Scientist: How does a small protein displace water from a surface that mixes exposed backbone, greasy side chains and charges? The target is a VapC family toxin of a type II toxin-antitoxin system from an Actinomycetes bacterium, and the binder has 69 residues.

Target: MVRQTLPAAREAGSATPRPAFLGLHQRGSRLTLYLDASALVKAFLSEPGSDTVLGLLEEAEPRCTSRLSFVECHASFARGQRDERVTSKEVATLIRDFARRWSDLIVVELDGRVGERAGELAHRYWLRASDAIHLASALQLAGDTPPSLRFACWDRRLWEVAGVVGFTRVPEALA

Starting binder: VIVLSAGAPDPAYRLVLRPLDGSNDNFELRLVPAPGADADDAAAEARARRLFEQLLRFFERRRRRRRRR

Computed backbone of the complex, before any changes:
């Protein structure tokens, strides 16, 4: 079997066919979502905000996160078991569900460029390492246009700084 | 250059975005097999192609937003 790849280049802004009419419904208008681990974990552990996250995951294209979220979510499952909030059987189910959902996420890798930017953000905004990595990862996708994606997180400091740098946030306000 | 992965514990593909002229308005997005990827895993390839198309649409929307500024 010969491995297939998409064309090597697709120039954004080249003349693309415009639909003549799509009607009034918003079929092609999907939000783009970045989730940190505090948001992503809510799809698996029942907590305040879980319904919001599950709805976002169903509607968003693409759904994005950091490679760090893999580790952070597993650490949260392990902590829930240690604290007897979930049983060993429930943790096994969480791990299987997590692997399935993870396969549908676009993952920003933690390479040297993301790491360097995260270091700068940690200094500028007094962020702990995990928050800085998430912010840098989302900025890597958004570039000069942070409102082009929604930033989902429930950690107060990261949520505040995401707003300062211009992201549209979920939730719109933290309690 | 932005390096992304199709979400899987054992990544089968990377999505590589490379600016062509030093701006975010002109870029190349490539779907590239990850090191050690199983060349015969058609399901992983199909999933990666779906995610590639979603990401391409996102970057096109992002470019249009910038130009209106």
């Amino acid at each position: 079997m010969v491995r297939q790849t998409l064309p090597a280049a697709r120039e954004a802004g080249s003349a693309t066919p415009r639909p003549a009419f799509l009607g009034l419904h918003q079929r092609g208008s999907r939000l783009t979502l970045y989730l940190d681990a505090s948001a992503l974990v809510k799809a698996f552990l029942s907590e305040p905000g879980s319904d919001t996250v599950l709805g976002l995951l169903e509607e968003a294209e693409p759904r994005c996160t950091s490679r760090l979220s893999f580790v952070e979510c597993h650490a949260s499952f392990a902590r829930g078991q240690r604290d007897e909030r979930v049983t060993s059987k429930e943790v096994a189910t969480l791990i299987r569900d997590f692997a399935r959902r993870w396969s549908d996420l676009i993952v920003v890798e933690l390479d040297g460029r993301v790491g360097e930017r995260a270091g700068e953000l940690a200094h500028r905004y007094w962020l702990r390492a995990s928050d800085a990595i998430h912010l840098a990862s989302a900025l890597q996708l958004a570039g000069d246009t942070p409102p082009s994606l929604r930033f989902a997180c429930w950690d107060r400091r990261l949520w505040e700084v995401a707003g300062v740098v211009g992201f549209t946030r979920v939730p719109e306000a933290l309690a | 250059v932005i390096v992304l992965s199709a979400g899987a514990p054992d990544p089968a593909y990377r999505l590589v975005l490379r600016p062509l002229d030093g701006s975010n308005d002109n870029f190349e997005l490539r779907l590239v097999p990850a090191p050690g990827a199983d060349a015969d895993d058609a399901a992983a390839e199909a999933r990666a192609r779906r995610l590639f198309e979603q990401l391409l649409r996102f970057f096109e929307r992002r470019r249009r937003r910038r130009r209106r500024r």

Colleague: Every structure and outcome here is a computational prediction, not an assay result. Initially, the binder's first strand pairs with target V107 and E109, while its helix lies across target I106 and L141 and reaches acidic E61 and D144.

Scientist: How do you rate L to M at position 4, A to G at 8 and E to R at 53?

Colleague: They are predicted to help, making this the current lead. In the first strand, M4 keeps leucine's contacts with target I106 and V108, exchanging L141 for V107. Loop position 8 still only grazes the target, and helix position 53 loses a faint touch on target L6. The pose shifts, and no single mutation can take credit.

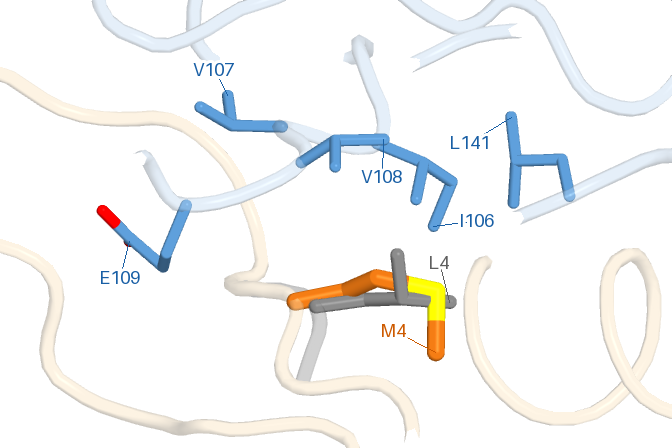
L to M at position 4 near target I106, V107, V108 and L141, with the old side chain gray, the new orange and target residues blue. Dashes in these pictures mark polar contacts in a single prediction; the description keeps to bonds found in a majority of the models.

Scientist: Should I prioritize R to L at position 47 with R to D at 50?

Colleague: No, predicted binding falls, so the lead stays. In the helix, L47 still touches target S103, but R50's salt bridge to target D104 disappears, as aspartate cannot pair with another acid. Binder G7 also loses its backbone hydrogen bond to target L105.

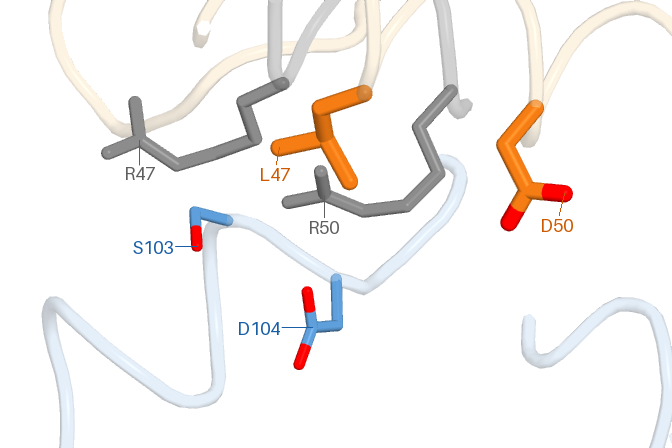
R to L at position 47 and R to D at 50, beside target S103 and D104.

Scientist: How do A to I at position 39 and F to W at 59 affect the thermodynamic favourability of binding?

Colleague: It goes down in the prediction, so neither is kept. The larger W59 rests on target L141, which phenylalanine only brushed, and binder R62's backbone partner changes from target L141 to A142. Loop position 39 makes no stable contact either way. These contacts don't explain the decline.

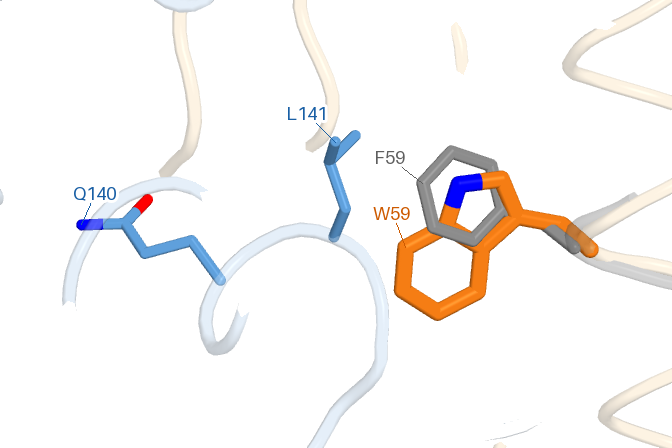
F to W at position 59 near target Q140 and L141, with the old binder overlaid on the new pose.

Scientist: Do V to T at position 1, V to L at 3, F to I at 52 and R to E at 66 help or hurt?

Colleague: They hurt predicted binding badly and are dropped. Position 1 stays peripheral, L3 keeps the pairing with target E109, and I52 still touches target L6. But E66 replaces a salt bridge to target D144 with like charges side by side, a plausible contributor.

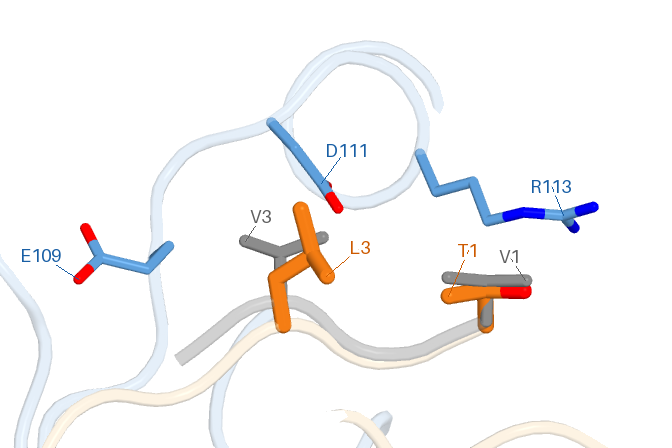
V to T at position 1 and V to L at 3, near target E109, D111 and R113.

Scientist: Is a mutant with V to A at position 1 and L to D at 15 worth making?

Colleague: No, expected binding falls steeply. Position 1 still only skims the target, while D15, in the second strand, loses leucine's light touch on target I106. The pose shifts and binder F52 leaves target L6. A charge near that greasy patch may be costly.

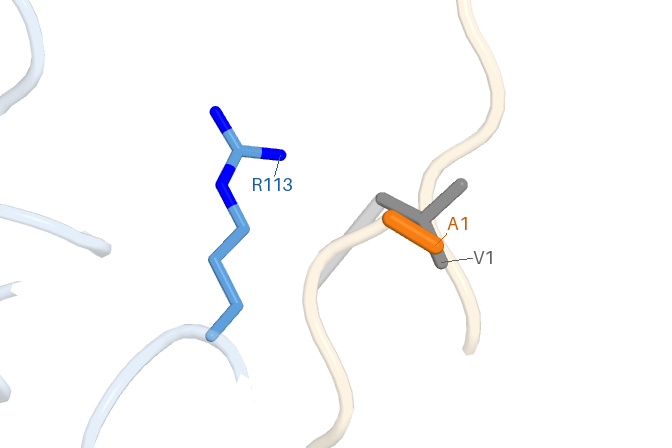
V to A at position 1, near target R113.

Scientist: What happens to favourability with R to L at position 47, R to P at 49 and L to K at 56?

Colleague: Computed favourability drops sharply, and the lead stands. R47 and R49 lay against target S103 and L6, while L56 had no lasting contact. Now the binder cannot be placed reliably. Proline lacks a backbone NH and may disrupt the helix.

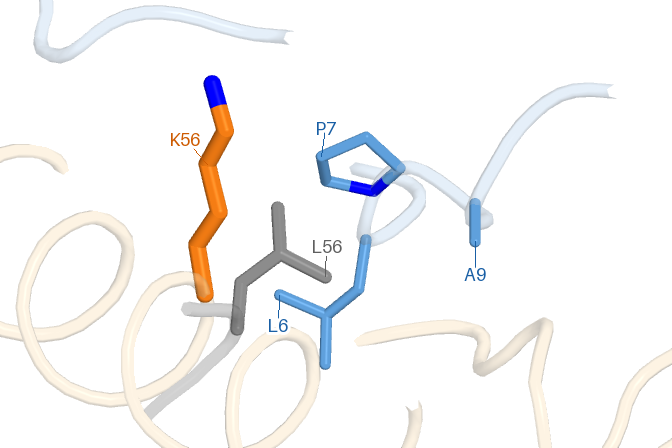
L to K at position 56, with target L6, P7 and A9.

Scientist: How would you rate S to Q at position 5, E to Q at 28, R to N at 64 and R to F at 65?

Colleague: They hurt in the model and are set aside. Q5 preserves serine's hydrogen bonds to target V107 and E109, and F65 adds target S148 to its P147 contact. Positions 28 and 64 remain unengaged. Binder V3 stops packing against target E109, but the cause is unclear.

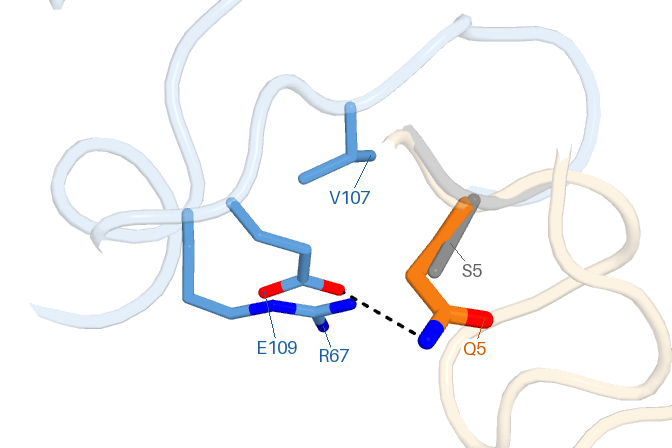
S to Q at position 5, with target R67, V107 and E109.

Scientist: Should I prioritize L to H at position 51, F to M at 52 and R to E at 66?

Colleague: No, predicted binding is far weaker. H51 adds a hydrogen bond to target D104's backbone, but the pose shifts, M52 moves from target L6 to Q4, and E66 again faces the like charge of target D144.

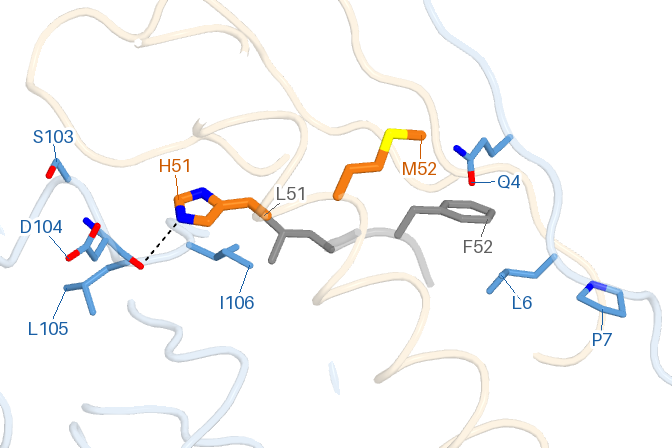
L to H at position 51 and F to M at 52, near target Q4, L6, D104 and I106.

Scientist: How does favourability respond to F to V at position 52 with R to N at 63?

Colleague: It is predicted to fall a long way, so the lead holds. The short V52 loses phenylalanine's contact with target L6, and binder L51 leaves target D104. Position 63 has no stable contact before or after, so I suspect the missing ring.

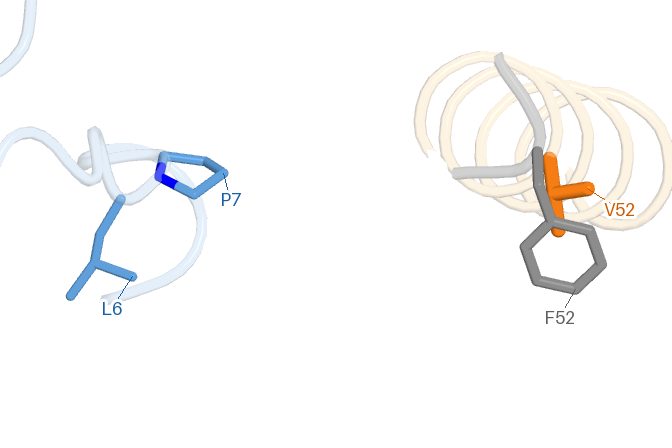
F to V at position 52, near target L6 and P7.

Scientist: What is your rating for I to T at position 2, Y to W at 13, L to Y at 17 and L to A at 51?

Colleague: They help, by prediction, and become the current lead. T2's hydroxyl can hydrogen-bond, and a bond to target Q140 appears where isoleucine only packed. W13 reaches target P7, while Y17 stays uninvolved. The smaller A51 keeps target I106 but releases D104, and binder R50's salt bridge goes too. The gain belongs to the set.

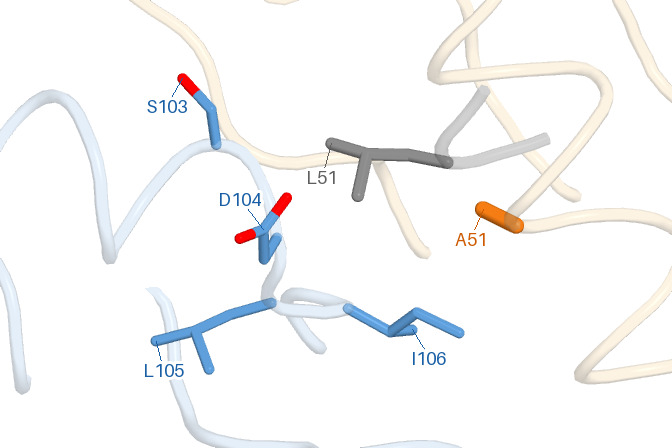
L to A at position 51, beside target S103, D104, L105 and I106.

Scientist: Would you prioritize T to L at position 2 with A to P at 6?

Colleague: Not particularly; predicted binding is about the same, and the lead stays. L2 gives up the hydrogen bond to target Q140 but packs against both Q140 and L141, perhaps compensating. Position 6 still just grazes target L105.

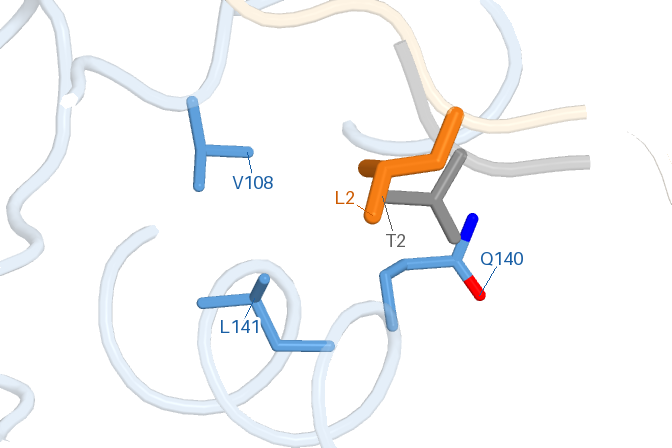
T to L at position 2, near target V108, Q140 and L141.

Scientist: How is favourability affected by S to T at position 5 and F to Y at 52?

Colleague: It is essentially unaffected in the prediction, so neither is adopted. T5 keeps serine's bonds and adds one to target R67. The pose shifts and Y52 loses target Q4 and L6, so the ring may matter for more than those contacts, perhaps supporting the binder's fold.

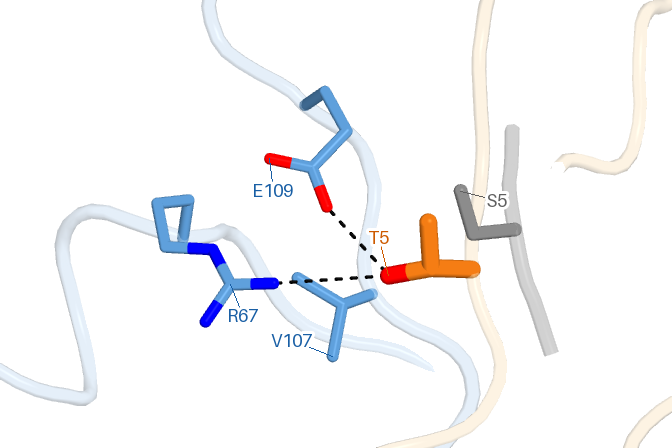
S to T at position 5, with target R67, V107 and E109.

Scientist: Helpful, harmful or neutral: T to A at position 2, N to F at 24, F to I at 27 and R to E at 49?

Colleague: Harmful, as modelled, so they are dropped. A2, F24 and E49 lose hydrogen bonds to target Q140, D144 and P7, respectively. In the third strand, I27 loses the backbone pairing with target M1 and R3. Any of these could contribute.

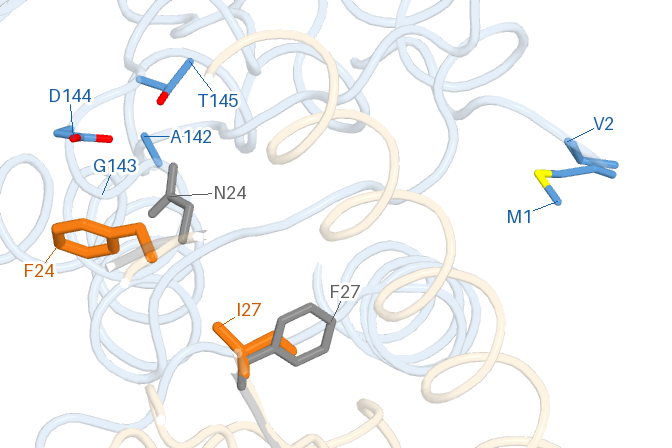
F to I at position 27 and N to F at 24, near target M1, V2, G143 and D144.

Scientist: Should I prioritize D to N at position 10 with A to V at 39?

Colleague: Yes, predicted binding rises, and this becomes the current lead. Both sit in loops with no stable target contact before or after, so the interface doesn't explain the gain.

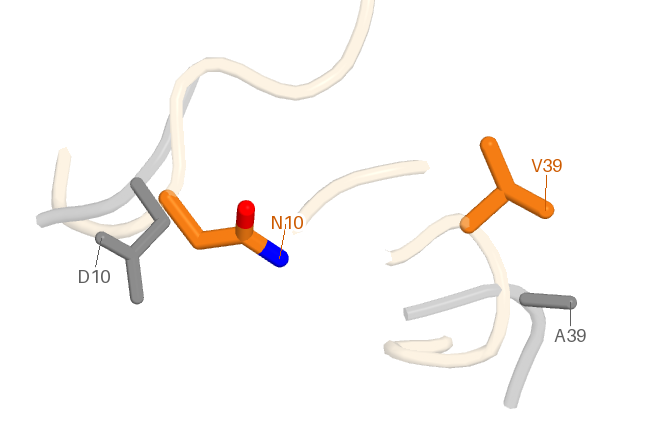
D to N at position 10 and A to V at 39, with no target residue close enough to draw.

Scientist: What do E to M at position 28, R to V at 30, F to M at 52 and L to G at 55 do to favourability?

Colleague: It plunges in the prediction, and the lead is unchanged. E28 and R30 lay against target R3 and T5, F52 against Q4 and L6, and L55 against I106. The mutant has no reliable placement. Removing the ring and putting flexible glycine in the helix could both be responsible.

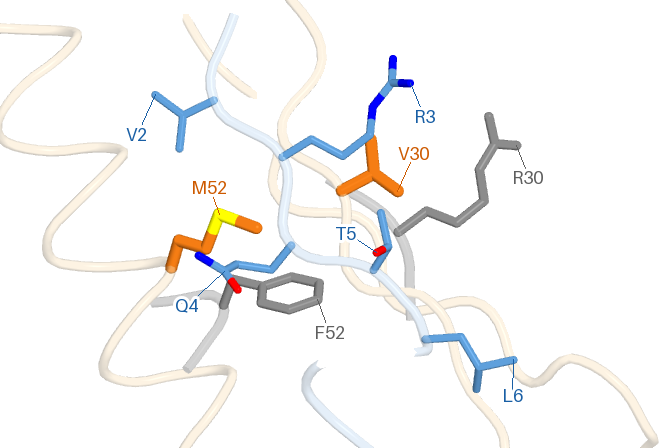
F to M at position 52 and R to V at 30, near target R3, Q4, T5 and L6.

Scientist: Which design is best overall?

Colleague: The current lead, predicted to bind far better than the start, with a confidently modelled interface. It carries T2, M4, G8, N10, W13, Y17, V39, A51 and R53.

Final binder: VTVMSAGGPNPAWRLVYRPLDGSNDNFELRLVPAPGADVDDAAAEARARRAFRQLLRFFERRRRRRRRR

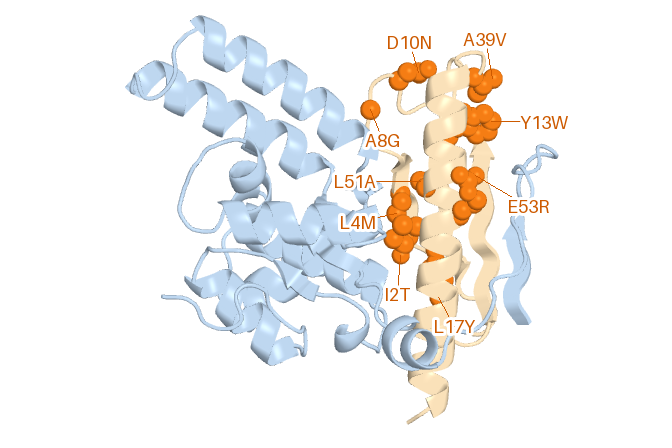
The final complex, with the target pale blue, the binder pale orange and side chains that differ from the start as orange spheres.

Scientist: So what does this target want from a binder?

Colleague: The predictions favor backbone pairing in two places: binder positions 3, 5 and 7 along target L105 to E109, and 27, 29 and 31 along target M1 to T5. Nonpolar binder M4, A51, L55 and F58 cover target V108, I106 and L141. Threonine or leucine suits position 2, beside target Q140, and binder R57 and R66 meet target E61 and D144.

They also favor an aromatic ring at binder position 52: tyrosine is tolerated, while every mutant with a nonaromatic residue there fares far worse. They argue against acids at 15, 50 or 66, and proline or glycine within the helix, though each of those appears only alongside other mutations.